Client: My target is a phage-related protein from Aromatoleum aromaticum: MAAGRDLTNYQTTLIIGQMKTLRFVGSSLDDLQDFPADARRAAGFELFAVQRGLMPTDFKPMLAVGPGAYEIRLHVLGEWRVIYVARFEDAVYVLHAFQKKTQKTPKQDIELAARRYKQIGDRT

My starting antibody Fv is: VH: QVQLVQSGPEVKKPGASVKVSCKASGYIFKLYFMSWVRQAPGQGLEWLGWILAYYKATNYAQKFQGRVTMTTDTSTSTASMELRSLRSDDTAVYYCARQEMGLNKWLGPNGLNPFDPWGQGTLVTVSS VL: DIQMTQSPVSLSASVGDRVTITCRASQSVGLELNWYQQKPGRAPKLLIYYASRLHTGGPSRFSGRGSETEFSLTISSLQPEDFATYYCQQNYNMKITFGQGTKLEIK

Co-folded model of the target and the binder:
Amino acid sequence: MAAGRDLTNYQTTLIIGQMKTLRFVGSSLDDLQDFPADARRAAGFELFAVQRGLMPTDFKPMLAVGPGAYEIRLHVLGEWRVIYVARFEDAVYVLHAFQKKTQKTPKQDIELAARRYKQIGDRT
Amino acid sequence: QVQLVQSGPEVKKPGASVKVSCKASGYIFKLYFMSWVRQAPGQGLEWLGWILAYYKATNYAQKFQGRVTMTTDTSTSTASMELRSLRSDDTAVYYCARQEMGLNKWLGPNGLNPFDPWGQGTLVTVSS
Amino acid sequence: DIQMTQSPVSLSASVGDRVTITCRASQSVGLELNWYQQKPGRAPKLLIYYASRLHTGGPSRFSGRGSETEFSLTISSLQPEDFATYYCQQNYNMKITFGQGTKLEIK
């Protein structure tokens, strides 16, 4: 299924080229799809903005994951996180999706995202 | 249970502006797009644009760029569309219609789901 | 913009007939094509989405087919309540366009 490659008329300075495709590394799509429906919709809107070159409404840089990696922070029926990287020309890569049950992102989630980040580099 | 209820009919003179409102209920308003579509008498459907309250973003059809402004009020779950510099050929029924972001197991994370539901429509008549 | 062209523009048919309406896109839209039914004086209603999926509660006599640039809507056995105008609509690139409509009249 082809991603949208169209220009849009959004009022933003970052939309000059094509909208990037989403690609999901490992089980990240299944994990995202297991969010409660409204949290999944909010994640979808944040990823839609990222596909168009915008930043999420609430985000944190994830330097330990890799260059250009960020964490989308969702506050809909709980605390949800989506780690992604968008610096590659071909796609926005979704690395990990999970529920945050503590104040800090658990080390295991950071390490999983970092491993998946490296998988993108191995393909280039 | 999901409902979109639009404001009543308007009669305007050329050169005026009109604002049509659309009150949503039965869902989390900010998690959906709201599109506006119009239909002139005896004519087909014409998309004017959409607004997303979650991100406060708009996308207008080129024909209406510069003449249309779409806004939302999340505290009342209301979307509004204002069309300025009205002409007689702006006489039409104006619909609001909801769209969901297409992030699901079957369609993937791209694109928009179809319009569902639609408001009842608001007749705007522009005459001298 | 992606232009959507429906054929025919209008159609008269009898109850029980099999009716097919076509929709052509000026460039590929993959499977991102929807069909709406509109009765006089009423708002449009979603009928078919994603080219071939019947909206919940829709009559099974309606089916959609096609991909890329060519799509069709078929009514297998026309009923009196199917008198309406039918619109195709693409949503491939977040910019929306509709076909011009097909008016179906029941003889």

Where does it sit?

Consultant: Along the target's helical stretch from Asp38 to Gln51, reaching to Leu22 and Phe24 on a strand. H: and L: mark the binder's heavy and light chains, each numbered sequentially; unprefixed residues are the target's. Every structure and outcome here is computed, with no experimental confirmation.

Client: H:Leu31 touches Asp38, Arg41, Ala42 and Phe45, and H:Leu103 touches Leu32, Arg40 and Gly44. Weaker or stronger with H:Leu31Phe and H:Leu103His, plus H:Thr58Ser and L:Asn93Ile at noncontacting positions?

Consultant: Weaker, by prediction. No reliable pose emerges, so the cause is unclear.

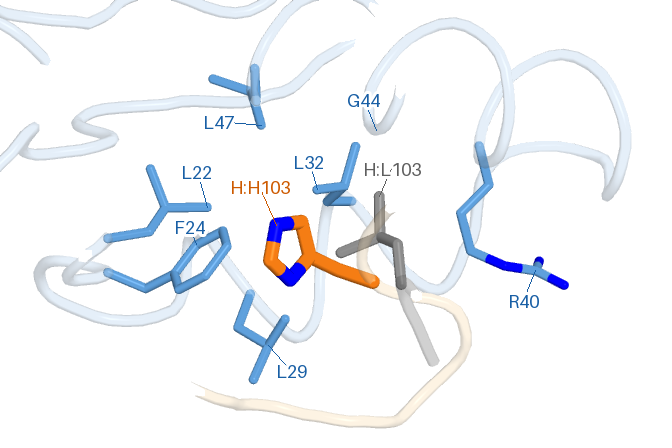
H:Leu103His near Leu32, Arg40 and Gly44, with old side chains gray, new ones orange and target residues blue. These views use one predicted model apiece and draw its polar contacts as dashes; some don't hold up in repeat predictions, and the text doesn't count them.

Client: Does H:Leu103Tyr alone, replacing that same leucine, leave binding unchanged?

Consultant: Yes, predicted binding is about the same. The binder shifts and the tyrosine touches only Gly44, so the larger ring apparently finds no better fit. The start remains the best design so far.

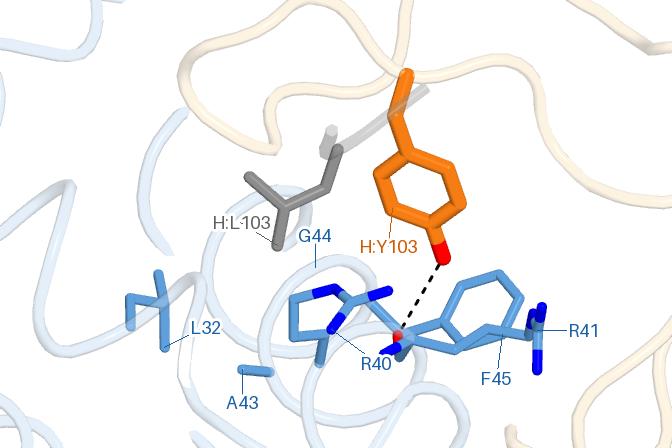
H:Leu103Tyr near Leu32, Arg40 and Gly44.

Client: H:Ala57 has no steady contact, and H:Pro109 rests on Leu22 and Phe24. Does H:Ala57Glu with H:Pro109Leu enhance binding?

Consultant: Yes, it enhances predicted binding, and both carry forward. The glutamate forms a salt bridge with Arg52, while the leucine lies against Phe24. Charge pairing may help, though the swaps aren't separated.

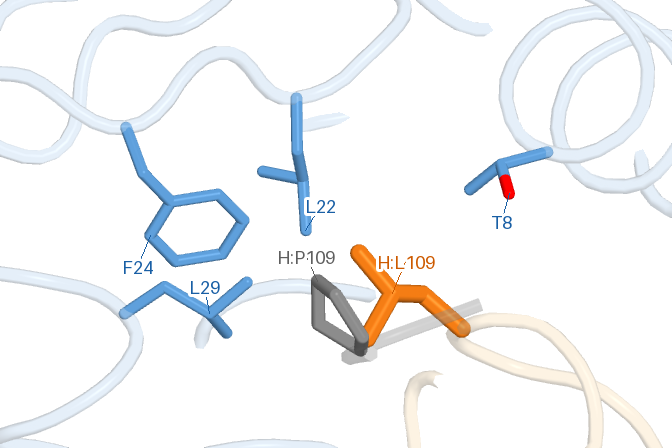
H:Pro109Leu near Leu22 and Phe24.

Client: H:Ile28 leans on Asp38. Can I order H:Ile28Thr without worrying about losing binding?

Consultant: Yes, binding is expected to improve, so it stays. The threonine hydrogen-bonds to Asp38, and a hydroxyl probably suits that carboxylate better than hydrocarbon does.

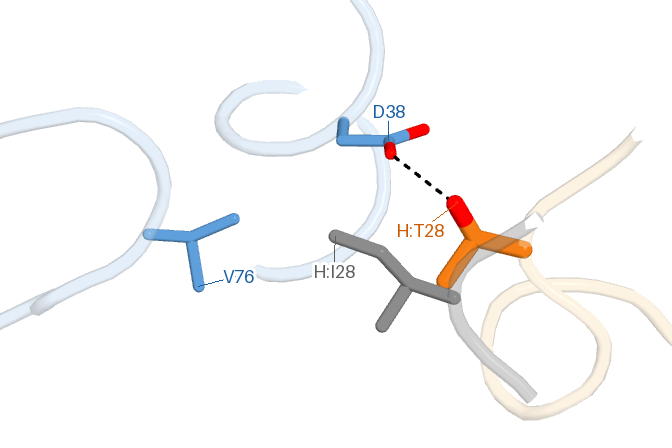
H:Ile28Thr near Asp38 and Val76.

Client: H:Leu52 touches Phe45, while L:Asn93 has no steady partner. Weaker or stronger with H:Leu52Asp and L:Asn93Asp?

Consultant: Far weaker, as modelled. H:Asp52 pairs with Arg52 and L:Asp93 meets Ile16, but the binder shifts: H:Thr28 loses Asp38, and H:Leu31 loses Asp38 and Arg41. Those losses may outweigh the new salt bridge.

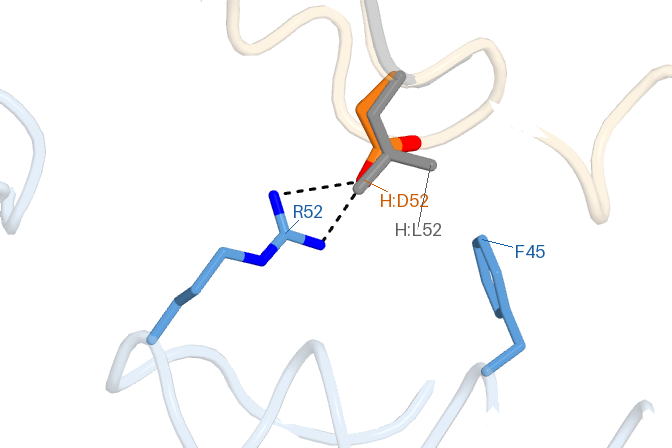
H:Leu52Asp near Phe45 and Arg52, with the old binder laid onto the new pose.

Client: H:Tyr32 hydrogen-bonds to Arg41, and H:Glu100 pairs with its charge. H:Leu52 and H:Tyr54 touch Phe45, the tyrosine also touching Ala42 and bonding to Glu46. Do H:Tyr32Glu, H:Leu52Ile, H:Tyr54Arg and H:Glu100Asp leave binding unchanged?

Consultant: No, predicted binding falls sharply. H:Asp100 keeps the salt bridge and H:Arg54 pairs with Glu46, but H:Glu32 leaves Arg41 for Phe45, and H:Ile52 moves to Phe48. Charges may be poor substitutes for the tyrosines' broad rings.

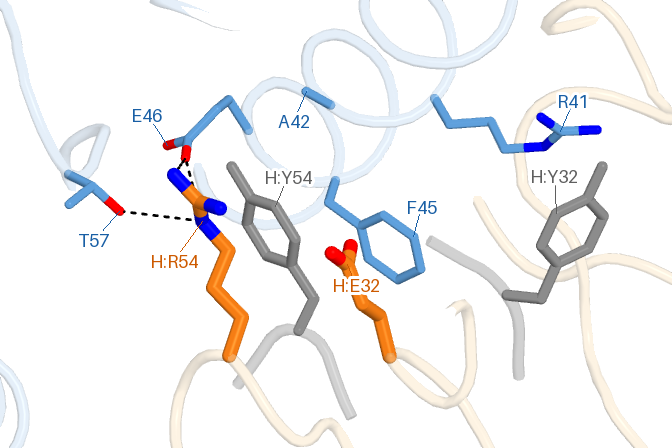
H:Tyr54Arg and H:Tyr32Glu near Arg41, Phe45 and Glu46.

Client: H:Leu52 and H:Tyr55 touch Phe45, the tyrosine also bonding to its backbone and Glu46. H:Leu109 grazes Leu22 and Gln51, and H:Asn110 bonds to Gln51. Do H:Leu52Gly, H:Tyr55Thr, H:Leu109Gln and H:Asn110Pro enhance binding?

Consultant: No, they greatly reduce predicted binding. The glutamine bonds to Leu22's backbone and Gln51, and the proline nestles among Leu22, Leu47, Phe48 and Gln51. But the glycine scarcely reaches Phe45, and both H:Tyr54 and position 55 lose their bonds to Glu46, which plausibly costs more.

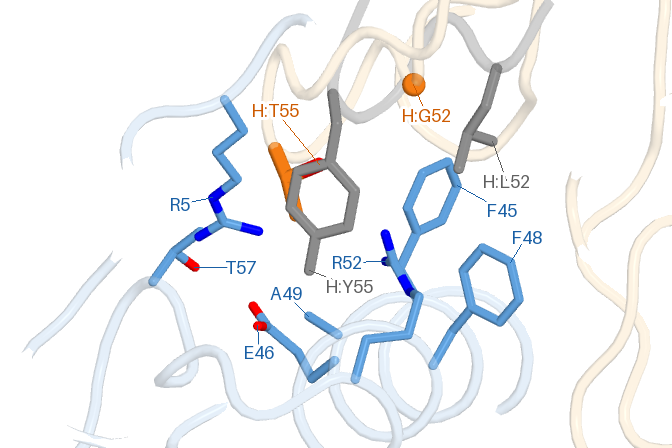
H:Tyr55Thr and H:Leu52Gly near Phe45 and Glu46.

Client: H:Gly102 has no steady contact, and H:Asn110 still bonds to Gln51. Can I safely order H:Gly102Thr with H:Asn110Phe?

Consultant: Yes, the predictions say binding should improve, and both carry forward. The phenylalanine settles among Leu22, Gly44, Leu47, Phe48 and Gln51, and H:Gly108's backbone gains a bond to Gln51. Filling that largely hydrophobic patch may help, though the threonine, without contacts, could be shaping the loop.

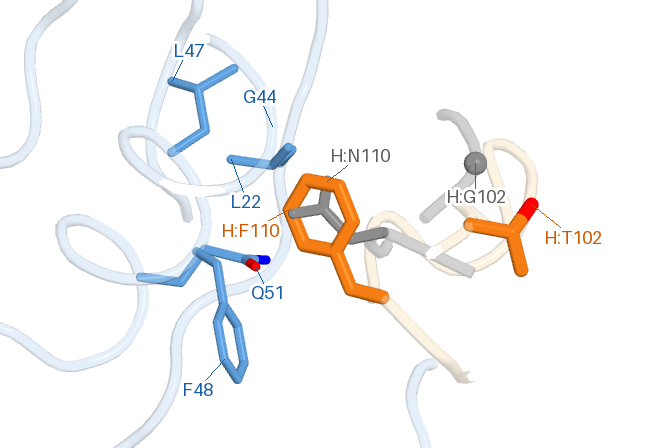
H:Asn110Phe and H:Gly102Thr near Leu22, Leu47 and Phe48.

Client: H:Leu103 now rests on Phe24. Weaker or stronger with H:Leu103Ile?

Consultant: Weaker, by prediction. The isoleucine moves to Leu32 and Gln33, while H:Gly108 loses its backbone bonds to Leu22 and Gln51. Branching close to the backbone may unsettle the loop.

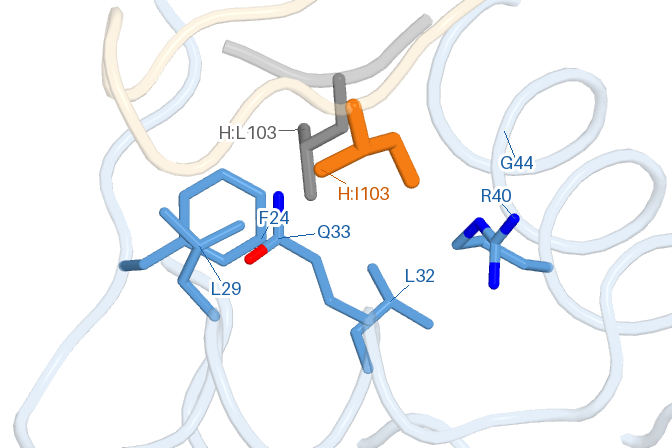
H:Leu103Ile near Phe24, Leu32 and Gln33, with the old binder laid onto the new pose.

Client: H:Leu52 and H:Tyr54 both touch Phe45, and the tyrosine bonds to Glu46. Do H:Leu52Arg and H:Tyr54Phe leave binding unchanged?

Consultant: No, computed binding drops steeply, with no trustworthy pose. Losing the hydroxyl or placing a positive charge near Arg52 could hurt, but that is conjecture.

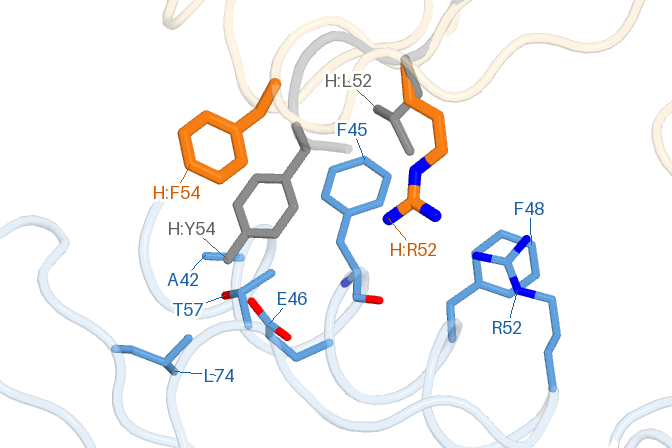
H:Tyr54Phe and H:Leu52Arg near Phe45, Glu46 and Arg52, laid onto the earlier pose.

Client: H:Tyr32 holds Arg41, H:Tyr55 holds Phe45 and Glu46, H:Leu103 touches Phe24, and L:Glu32 has no steady partner. Do H:Tyr32Gly, H:Tyr55Ser, H:Leu103Ile and L:Glu32Asp enhance binding?

Consultant: No, predicted binding is much reduced, and the pose is too uncertain to read. Removing the rings may compound the isoleucine's earlier penalty.

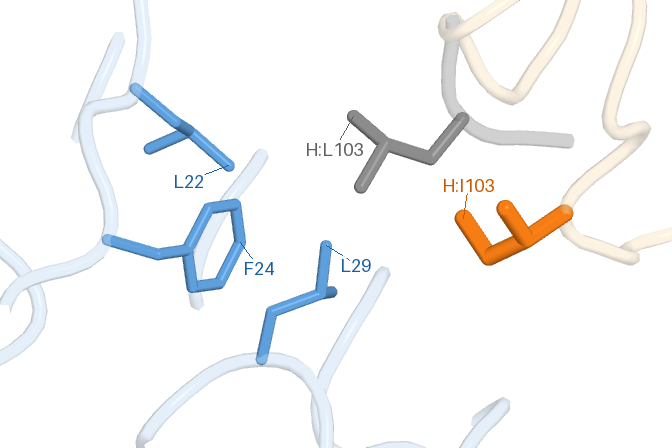
H:Leu103Ile near Leu22, Phe24 and Leu29, laid onto the earlier pose.

Client: H:Lys105 lies against Leu29. Can I order H:Lys105Arg without losing binding?

Consultant: Yes, predicted binding holds steady. Arginine also touches Leu29, so either long side chain seems to serve. The lysine stays.

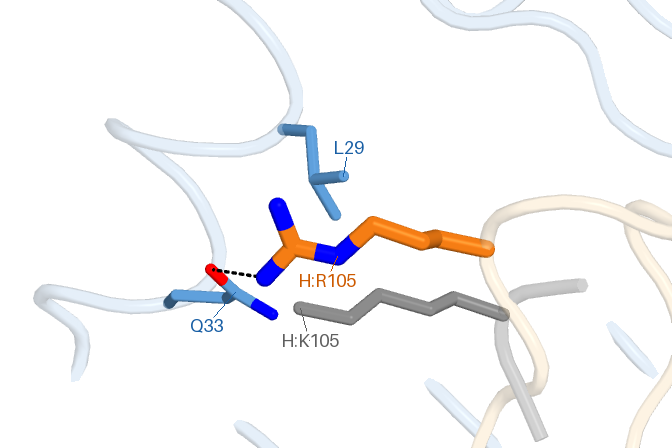
H:Lys105Arg near Leu29 and Gln33.

Client: H:Tyr32 bonds to Arg41, and H:Leu103 touches Phe24. Weaker or stronger with H:Tyr32Phe and H:Leu103Ala?

Consultant: Weaker, as modelled. The phenylalanine touches Arg41 without the hydrogen bond, the alanine moves to Arg40, and H:Gly108 again loses its backbone bonds. Either swap could be responsible.

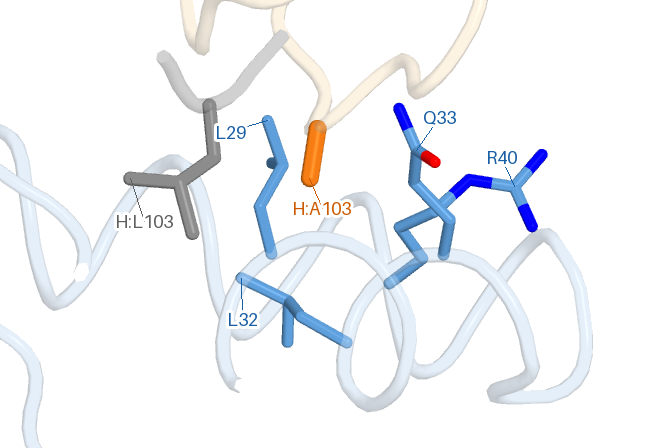
H:Leu103Ala near Leu32 and Arg40, with the old binder laid onto the new pose.

Client: H:Leu52 touches Phe45; H:Met101 touches Gly44, Phe45 and Phe48; H:Leu103 touches Phe24; and L:Met94 touches Phe48. Do H:Leu52Asp, H:Met101Leu, H:Leu103Tyr and L:Met94Leu leave binding unchanged?

Consultant: No, predicted binding goes up, and all carry forward. The tyrosine now bonds to Leu22's backbone and lies against Leu22, Phe24 and Leu29. H:Asp52 stays by Phe45, H:Leu101 keeps Phe45 and Phe48, and L:Leu94 loses steady contact. No swap is isolated, but the tyrosine was neutral earlier and the aspartate was in a much weaker design, so context seems to matter.

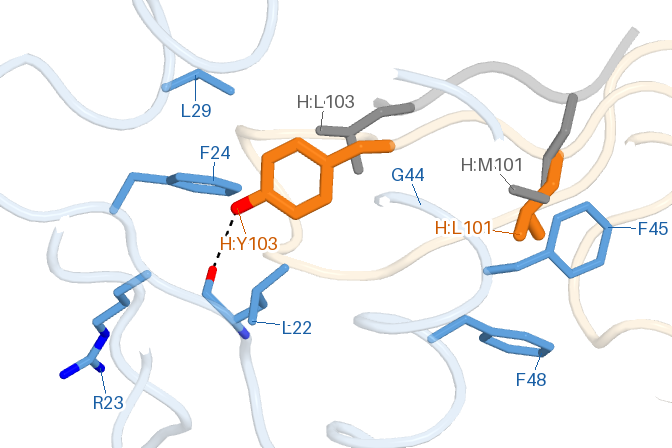
H:Leu103Tyr and H:Met101Leu near Leu22, Phe24, Phe45 and Phe48.

Client: H:Lys105 touches Leu29, and L:Lys95 brushes Thr13. Does H:Lys105Arg with L:Lys95Arg enhance binding?

Consultant: No, predicted binding is essentially unaltered, so neither is kept. H:Arg105 only skims Leu29 and L:Arg95 meets Thr12. Both keep their charge and look peripheral.

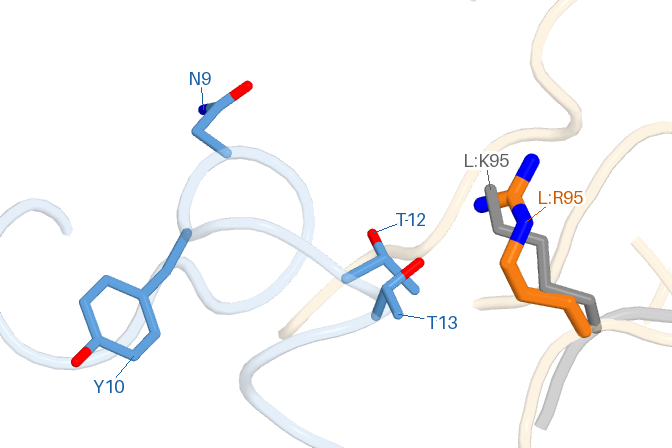
L:Lys95Arg near Thr12 and Thr13.

Client: H:Glu100 pairs with Arg41, H:Leu101 touches Phe45 and Phe48, H:Gly108 bonds to Leu22 and Gln51, and L:Lys95 brushes Thr13. Can I safely order H:Glu100Met, H:Leu101Val, H:Gly108Ser and L:Lys95His?

Consultant: No, binding is expected to drop heavily. The methionine touches Arg41 but cannot form a salt bridge, the serine loses Gln51, and H:Thr28 loses Asp38. The valine keeps both rings, while the histidine has no steady partner. The lost polar contacts are plausible causes.

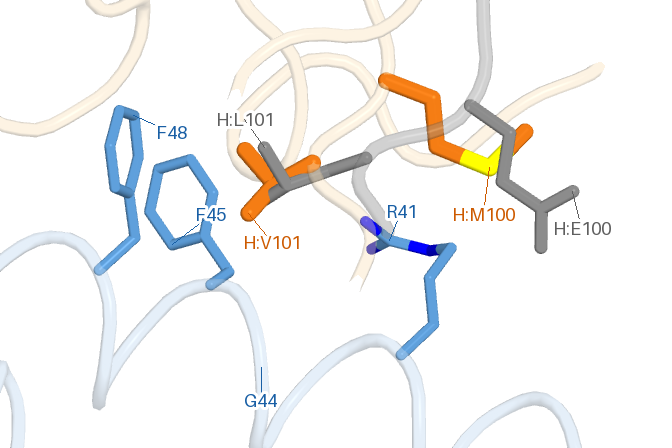
H:Leu101Val and H:Glu100Met near Arg41, Phe45 and Phe48.

Client: H:Gly108 bonds to Leu22 and Gln51, and H:Phe110 fills the patch by Leu47, its backbone also bonding to Gln51. Weaker or stronger with H:Gly108Trp and H:Phe110Leu?

Consultant: Weaker, by prediction. The tryptophan keeps the Leu22 bond and adds Thr21 and Arg23, and the leucine occupies the same patch. But both lose Gln51, and H:Tyr55 loses its bond to Phe45's backbone. The added bulk apparently fails to compensate.

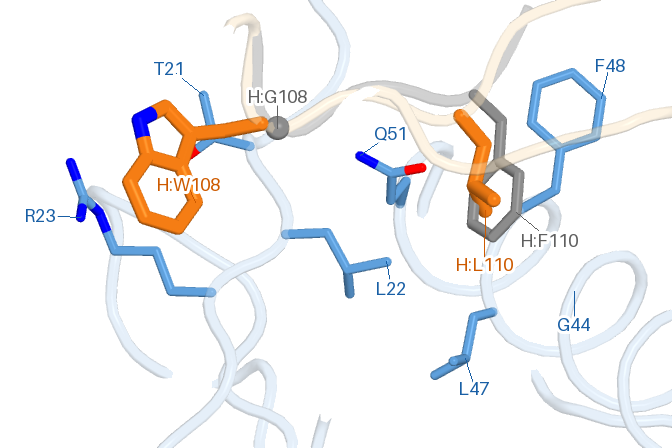
H:Phe110Leu and H:Gly108Trp near Leu22, Arg23, Leu47 and Gln51.

Client: Which design is best overall?

Consultant: The one combining H:Ile28Thr, H:Leu52Asp, H:Ala57Glu, H:Met101Leu, H:Gly102Thr, H:Leu103Tyr, H:Pro109Leu, H:Asn110Phe and L:Met94Leu. It is predicted to bind far better than the start, with a confidently modelled interface: VH: QVQLVQSGPEVKKPGASVKVSCKASGYTFKLYFMSWVRQAPGQGLEWLGWIDAYYKETNYAQKFQGRVTMTTDTSTSTASMELRSLRSDDTAVYYCARQELTYNKWLGLFGLNPFDPWGQGTLVTVSS VL: DIQMTQSPVSLSASVGDRVTITCRASQSVGLELNWYQQKPGRAPKLLIYYASRLHTGGPSRFSGRGSETEFSLTISSLQPEDFATYYCQQNYNLKITFGQGTKLEIK

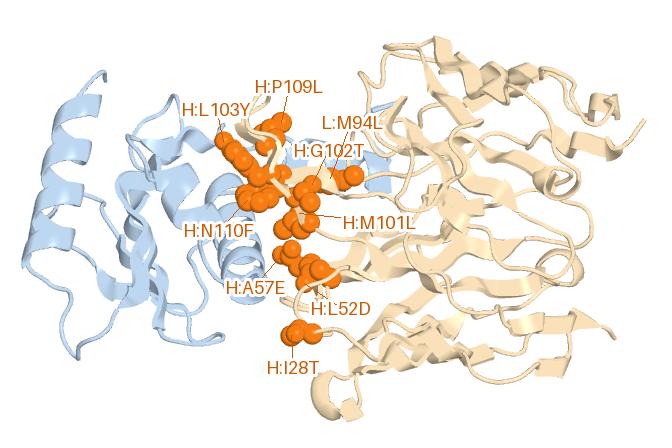
The final complex, target pale blue and binder pale orange, with side chains that differ from the start as orange spheres.

Client: So what does this target want?

Consultant: The predictions favor a heavy-chain interface with polar partners along the helix: H:Thr28 for Asp38, H:Tyr32 and acidic H:Glu100 for Arg41, H:Tyr54 and H:Tyr55 for Glu46, and H:Glu57 for Arg52. Hydrophobic side chains such as H:Leu101 cover Phe45 and Phe48. Toward the strand, they favor H:Phe110 between Leu22 and Leu47, H:Tyr103 against Phe24 once the loop accommodates it, and H:Gly108 bonding through its backbone to Leu22 and Gln51.

Lysine or arginine serves at H:105 and L:95. Avoid isoleucine at H:103, and be wary of replacing H:Tyr32, H:Tyr54, H:Tyr55, H:Glu100 or H:Gly108. Every design that did so has weaker predicted binding, though always with several swaps at once.